# Antibody Fv variants against a DUF6771 family protein

The target is a DUF6771 family protein from Sphingomonadaceae: MTSLMISTILAVIERSPQWVRHDLGSRETAIRARAEETLAAMIAAAVQDERDAPSTMQQLTPPLPRPSR

The starting Fv, numbered sequentially along each chain: VH: EVQLVESGGGLVQPGGSLRLSCAASGFNFGISYMNWVRQAPGKGLEWVGEILTSFSGGTTHYAESVKGRFTISRDDSKNSLYLQMNSLKTEDTAVYYCARNGVRFNGEYYSFLVFDPWGQGTTVTVSS VL: DIVMTQTPLSLSVTPGQPASISCKSSQSLEITPTSQRLNWVLQKPGQSPQRLIYEASNRASGVPDRFSGSGSGTDFTLKISRVEAEDVGVYYCMQWGLKYTFGQGTKLEIK

A model of the two together, with the target as the first chain:
């Protein structure tokens, strides 16, 4: 339960747009706040989907390993 | 599918008031930023204002040309966005569009949608 | 406020020929070298505006690959490799850094 929520949040952060990642560190309050609120909205949407969707998902296959660099 | 439908436009005299509505469907309205954009006859697009999510207390921002006269609000329980227009001027004559800013997941990554979609617009005419 | 300047304001193009529209911003729109706070919007005659290009170079869903966007910082370009009759309309650049500002629009017509 808690580990599924942590996995969900990590997946959202991993898949976040570059502008969100960049603007979370902005010194301009308005730019930073929009990025913070956008990230929070993405997490909230993902958590809601987990609560509502698991029985309706297709058969999941394990994710493919990411290639090394 | 995502839809935005504006309503409430009409003819009003200078100094009058009018309230526009935008009905949203097909997306999570509560986590979306909503915007009003207008277009005067034969002119380009002009941003009017935005409202952020209720999570931040529903913060609003306005173009200088409407600040103090226009008020944006939202009712998440009705998936609705509103524009209260007071002290109307002939320069406010335009088609008014609502537009969404929000987050979309395409199966691999998130993107930030800025003004996607737009509604079909509602016409406001301010004339004596 | 960030001022957006488009050139030209009007274009008349023979079908099948390329078109190019310039957009300049009064301040940098760069987030990273590959991510810019700049979108392109198309308004076809009698229709609502629609998103065309996001973050300078990414086509919105359903946009044909003859449309391409490029540029960074303060200088941006929208190109149509072969103009078609359905491409007529007014093209706007817009910034989403602080508040939102549109360029004046570029009207594309068929010659």
């Amino acid at each position: 339960m808690t580990s599924l929520m942590i996995s969900t949040i990590l997946a959202v952060i991993e898949r976040s747009p570059q502008w969100v990642r960049h603007d979370l560190g902005s010194r301009e309050t308005a730019i930073r706040a929009r990025a913070e609120e956008t990230l929070a909205a993405m997490i909230a949407a993902a958590v809601q989907d987990e609560r509502d969707a698991p029985s309706t998902m297709q058969q999941l296959t394990p994710p493919l390993p990411r290639p090394s660099r | 599918e995502v839809q935005l439908v504006e309503s409430g436009g009409g003819l009003v005299q200078p100094g009058g008031s009018l309230r526009l509505s935008c009905a949203a469907s097909g997306f999570n309205f509560g986590i979306s930023y909503m915007n009003w954009v207008r277009q005067a006859p034969g002119k380009g697009l002009e941003w009017v204002g935005e409202i952020l999510t209720s999570f931040s207390g529903g913060t609003t921002h306005y173009a200088e040309s409407v600040k103090g006269r226009f008020t944006i609000s939202r009712d998440d329980s009705k998936n609705s966005l509103y524009l209260q227009m007071n002290s109307l001027k002939t320069e406010d004559t335009a088609v008014y569009y609502c537009a969404r800013n929000g987050v979309r997941f395409n199966g691999e990554y998130y993107s930030f949608l800025v003004f996607d979609p737009w509604g079909q617009g509602t016409t406001v005419t301010v004339s004596s | 406020d960030i001022v957006m300047t488009q050139t030209p304001l009007s274009l008349s193009v023979t079908p099948g020929q390329p078109a190019s529209i310039s957009c300049k911003s009064s301040q940098s729109l760069e987030i990273t070298p590959t991510s810019q706070r700049l979108n392109w919007v198309l308004q076809k005659p009698g229709q609502s505006p629609q998103r065309l290009i996001y973050e300078a170079s990414n086509r919105a869903s359903g946009v044909p690959d003859r449309f391409s966007g490029s540029g960074s910082g303060t200088d941006f370009t929208l190109k149509i490799s072969r103009v078609e009759a359905e491409d007529v309309g007014v093209y706007y650049c817009m910034q989403w850094g602080l508040k939102y500002t549109f360029g004046q629009g570029t009207k594309l017509e068929i010659k």

All structures and binding effects here are computed, and confirming them would take experiments.

## Trial 1: VL T32S

VL Thr32 in CDR-L1 hydrogen-bonds to target Gln18. With serine in its place, predicted affinity is about the same, and the parent sequence stays. Ser32 keeps the bond, suggesting that the hydroxyl is enough without threonine's methyl group.

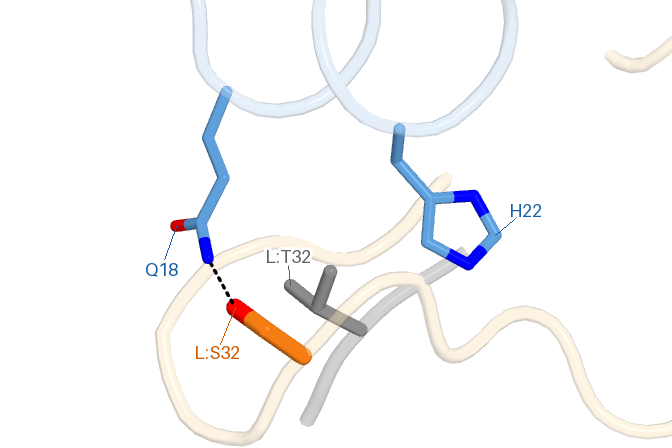
VL T32S beside target Gln18 and His22, with the old side chain gray, the new one orange and target residues blue. Dashes in these pictures mark polar contacts in a single prediction; some don't hold up in repeat predictions, and the text doesn't count them.

## Trial 2: VH T53D and VL I31V

VH Thr53 in CDR-H2 hydrogen-bonds to target Glu37 through both backbone and side chain. VL Ile31 in CDR-L1 rests against target Trp19 and His22, with a backbone hydrogen bond to the latter.

Predicted affinity falls, and the pair is dropped. No reliable binding pose emerges, so the new contacts are unknown. Replacing a hydrogen-bond donor with an acid beside Glu37 is a plausible cause, though the swaps are not separated.

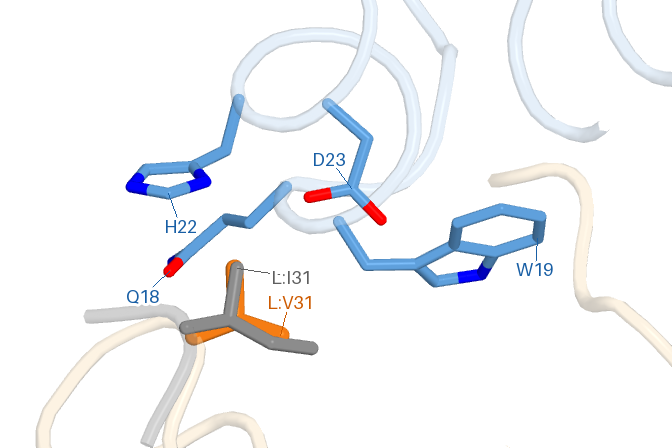
VL I31V with target Gln18, Trp19, His22 and Asp23.

## Trial 3: VH Y33F and VL I31V

VH Tyr33 in CDR-H1 lies against target Arg34 and Glu37 and hydrogen-bonds to Thr38 and the backbone of Arg34 and Thr38. Its hydroxyl is removed, while VL Ile31, on target Trp19 and His22, is again shortened.

This variant is a better predicted binder and becomes the parent sequence. Phe33 gives up the hydrogen bonds and packs against Arg34, Glu37 and Thr38. Val31 still touches Trp19 and His22 without its backbone bond, and VL Thr34 loses its bond to target Gln18. Close packing may matter more here than these polar contacts, but neither swap can be credited alone.

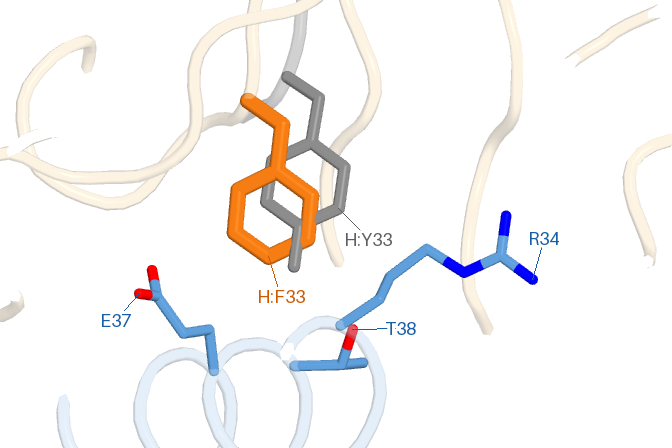
VH Y33F with target Arg34, Glu37 and Thr38.

## Trial 4: VH V103L and VL Y100L

VH Val103 in CDR-H3 sits on target Ala41 and Met42, and VL Tyr100 in CDR-L3 hydrogen-bonds to target Arg34.

With leucine at both positions, predicted affinity is lower. The pose shifts, Leu103 keeps only Met42, and Leu100 makes no lasting contact. The lost hydrogen bond, a poorer fit at VH 103, or both could be responsible.

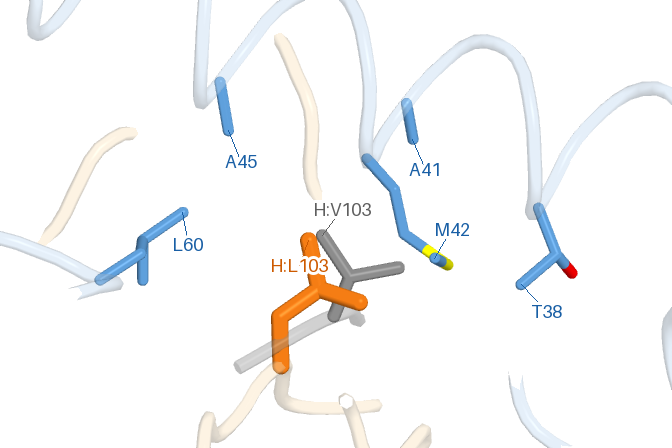
VH V103L near target Thr38, Ala41, Met42 and Ala45.

## Trial 5: VH N28T

VH Asn28 in CDR-H1 has no stable contact with the target. Swapping it for threonine leaves predicted affinity essentially unchanged, and the swap is not kept. Thr28 also fails to engage the target, which probably explains the indifference.

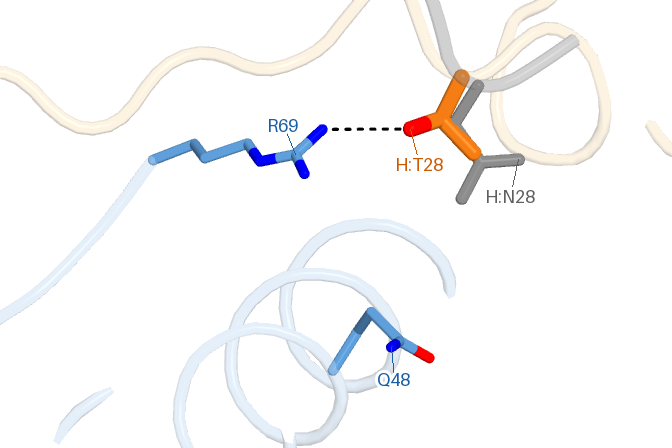
VH N28T with target Gln48 and Arg69.

## Trial 6: VH Y110L

VH Tyr110 in CDR-H3 covers target Val12, Arg15 and Met42, and its backbone hydrogen-bonds to that of Arg15.

The leucine variant is a poorer predicted binder. Leu110 reaches the same residues but loses the backbone bond, and VH Thr53 loses its backbone bond to target Glu37. A broad aromatic ring may seat the loop better than a smaller aliphatic group.

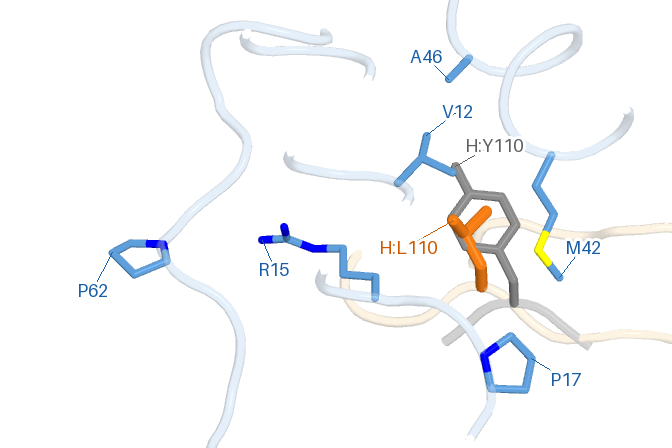
VH Y110L among target Val12, Arg15, Pro17 and Met42.

## Trial 7: VH T53K and VH Y110M

Lysine replaces VH Thr53, the hydrogen-bond partner of target Glu37, and methionine replaces VH Tyr110 over target Val12, Arg15 and Met42.

Predicted affinity falls. Lys53 only grazes Glu37 despite its opposite charge. Met110 retains the backbone bond and the packing with Arg15 and Met42, but loses Val12. Both sites give up contacts, so either could contribute.

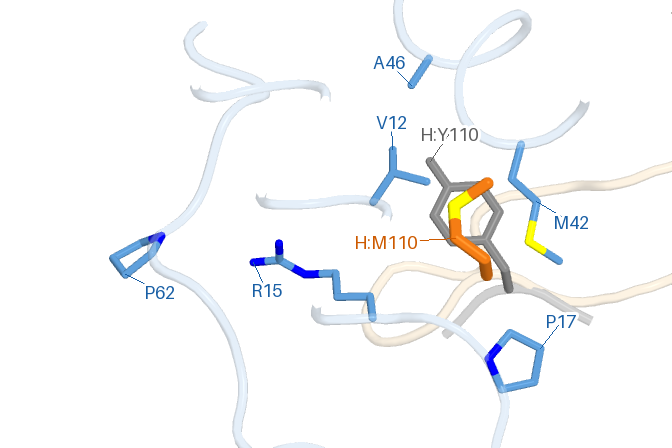
VH Y110M among target Val12, Arg15, Pro17 and Met42.

## Trial 8: VL S35R

VL Ser35 in CDR-L1 just brushes target Trp19. With arginine there, predicted affinity is lower. Arg35 scarcely reaches target Gln18, while packing is lost between VH Phe112 and target Thr38 and between VL Thr32 and Gln18. The long, charged side chain seems to disturb the fit without adding a useful contact.

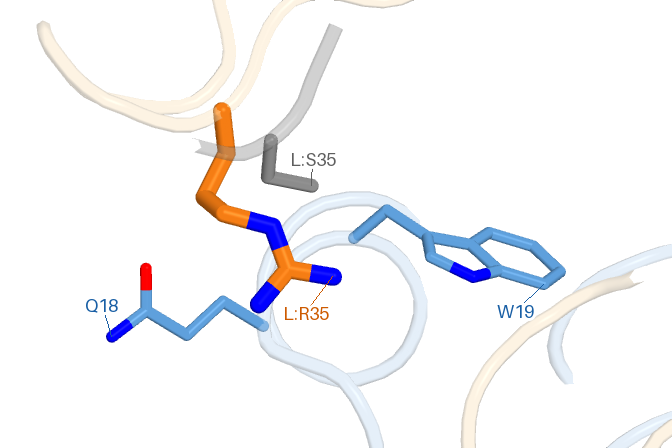
VL S35R beside target Gln18 and Trp19.

## Trial 9: VH T53R and VH Y110R

Arginine replaces both VH Thr53, bonded to target Glu37, and VH Tyr110, which lies across target Val12, Arg15 and Met42.

The result is a poorer predicted binder. In a shifted pose, Arg53 makes only glancing contact with target Glu37, Ala40 and Ala41, as does Arg110 with Met42. A positive charge probably suits neither the nonpolar patch nor nearby Arg15, although the lost Thr53 bonds may matter as much.

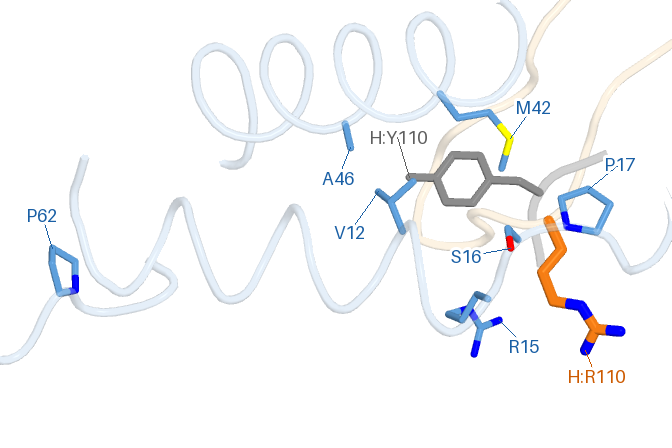
VH Y110R among target Val12, Arg15, Ser16, Pro17 and Met42.

## Trial 10: VH T53R

VH Thr53, with its hydrogen bonds to target Glu37, now changes to arginine on its own.

Predicted affinity is lower than for the parent sequence. Arg53 leans on Glu37 and forms a salt bridge with it, but the original hydrogen bonds are gone. The site appears to favor threonine's short, well-placed donors over charge pairing by a flexible side chain.

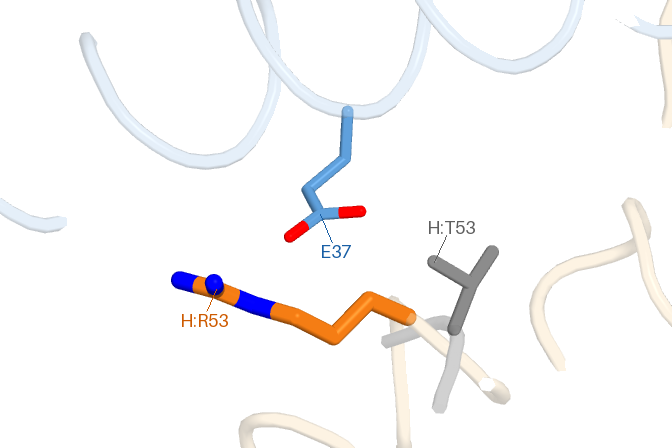
VH T53R beside target Glu37.

## Trial 11: VH Y110W

Tryptophan replaces VH Tyr110, enlarging the ring system over target Val12, Arg15 and Met42.

Predicted affinity rises, and the swap joins the parent sequence. Trp110 preserves those contacts and the backbone bond to Arg15, and extends to target Ala45 and Ala46. The indole likely covers this largely nonpolar surface more fully, consistent with the poorer results for variants carrying leucine, methionine or arginine here.

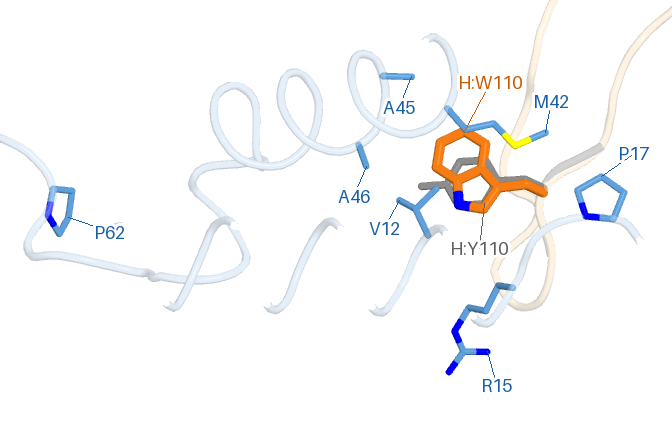
VH Y110W among target Val12, Arg15, Met42, Ala45 and Ala46.

## Trial 12: VL W96G and VL Y100M

In CDR-L3, VL Trp96 packs against target Trp19 and makes a backbone hydrogen bond to target Arg34, which also bonds to VL Tyr100.

With both rings removed, predicted affinity falls. Gly96 and Met100 hardly touch Arg34, and position 96 no longer meets Trp19. VH Glu50 gains a salt bridge to Arg34, apparently too little to offset the lost packing and hydrogen bonds. Each swap's share is unresolved.

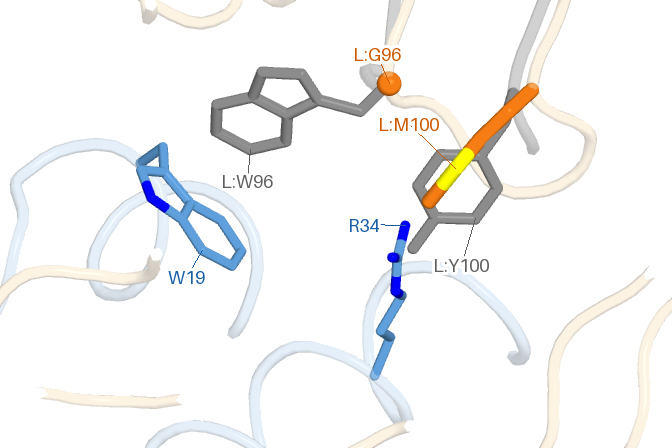
VL W96G and VL Y100M with target Trp19 and Arg34.

## Trial 13: VH F33W and VH T53Y

In the parent sequence, VH Phe33 contacts target Glu37 and Thr38, and VH Thr53 hydrogen-bonds to Glu37.

Enlarging both gives a poorer predicted binder. Trp33 keeps only Glu37, while Tyr53 loses the hydrogen bonds and skims target Ala40 and Ala41. VH Ile31 also comes off Ala41, and VH Leu52 off Glu37. The combined bulk may crowd the loops away from this helix.

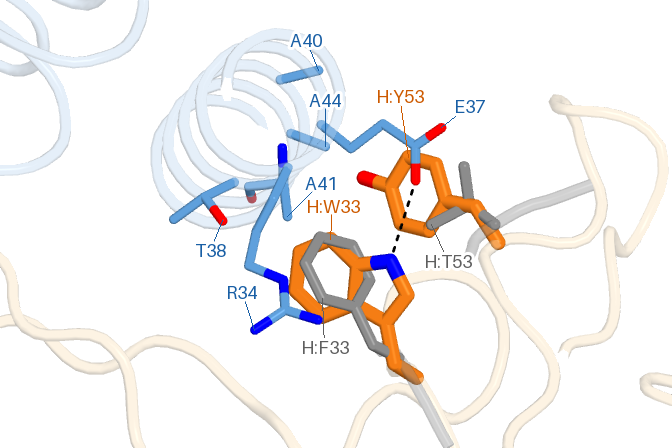
VH F33W and VH T53Y with target Arg34, Glu37, Thr38, Ala40 and Ala41.

## Trial 14: VH V103I and VL E55D

VH Val103 rests on target Ala41 and Met42, while VL Glu55 in CDR-L2 has marginal contact with target Trp19.

Predicted affinity holds about level, so the parent sequence stays. Ile103 keeps both partners, and Asp55 has no persistent contact. Both swaps are conservative, which may explain the tolerance, although some contacts disappear elsewhere, including the backbone bond from VH Glu108 to target Arg15.

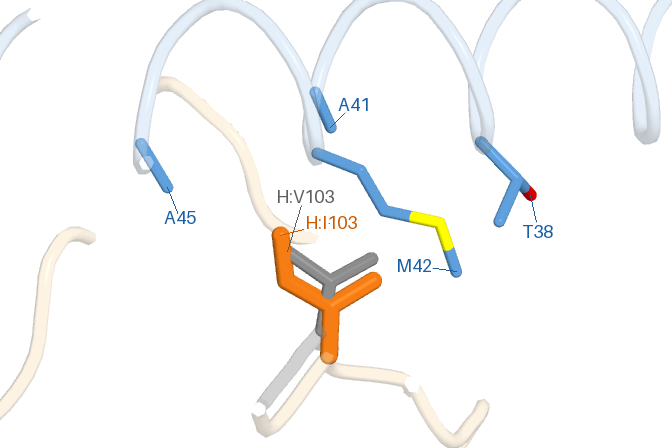
VH V103I near target Thr38, Ala41, Met42 and Ala45.

## Trial 15: VH V103E

Glutamate replaces VH Val103 against target Ala41 and Met42. Predicted affinity is lower. Glu103 touches the same residues, and VL Thr32 and Thr34 even gain hydrogen bonds to target Gln18, so contacts alone do not explain the result. A likely cost is stripping water from a carboxylate beside nonpolar residues.

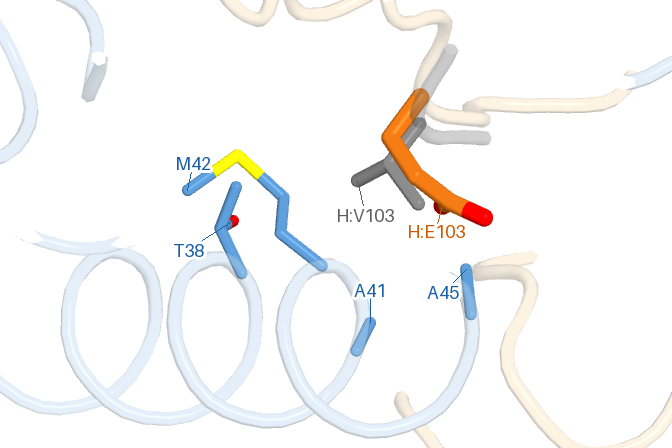
VH V103E near target Thr38, Ala41, Met42 and Ala45.

## The final sequence and what the target favors

The best design comes from trial 11 and carries VH Y33F, VH Y110W and VL I31V. It is a far better predicted binder than the start, with a confidently modelled interface.

Its sequence: VH: EVQLVESGGGLVQPGGSLRLSCAASGFNFGISFMNWVRQAPGKGLEWVGEILTSFSGGTTHYAESVKGRFTISRDDSKNSLYLQMNSLKTEDTAVYYCARNGVRFNGEYWSFLVFDPWGQGTTVTVSS VL: DIVMTQTPLSLSVTPGQPASISCKSSQSLEVTPTSQRLNWVLQKPGQSPQRLIYEASNRASGVPDRFSGSGSGTDFTLKISRVEAEDVGVYYCMQWGLKYTFGQGTKLEIK

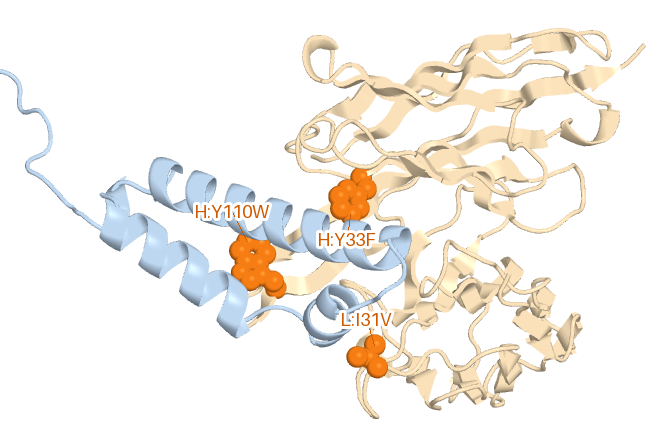
The whole final complex, with the target pale blue, the binder pale orange and side chains that differ from the start as orange spheres.

The predictions favor a large aromatic at VH 110, with tryptophan spanning target Val12, Arg15, Met42, Ala45 and Ala46. At VH 103, a nonpolar, beta-branched valine or isoleucine suits target Ala41 and Met42. Threonine is preferred at VH 53, where it hydrogen-bonds to target Glu37 alongside VH Ser56.

Other preferences rest on paired swaps. These favor VH Phe33 on target Glu37 and Thr38 together with VL Val31 on target Gln18, Trp19 and His22. They also support keeping VL Trp96 and Tyr100 around target Trp19 and Arg34.

The predictions disfavor charged or bulky residues at VH 53, nonaromatic residues at VH 110, an acid at VH 103 and arginine at VL 35. Overall, they reward wider nonpolar coverage that leaves the hydrogen bonds to Glu37 intact.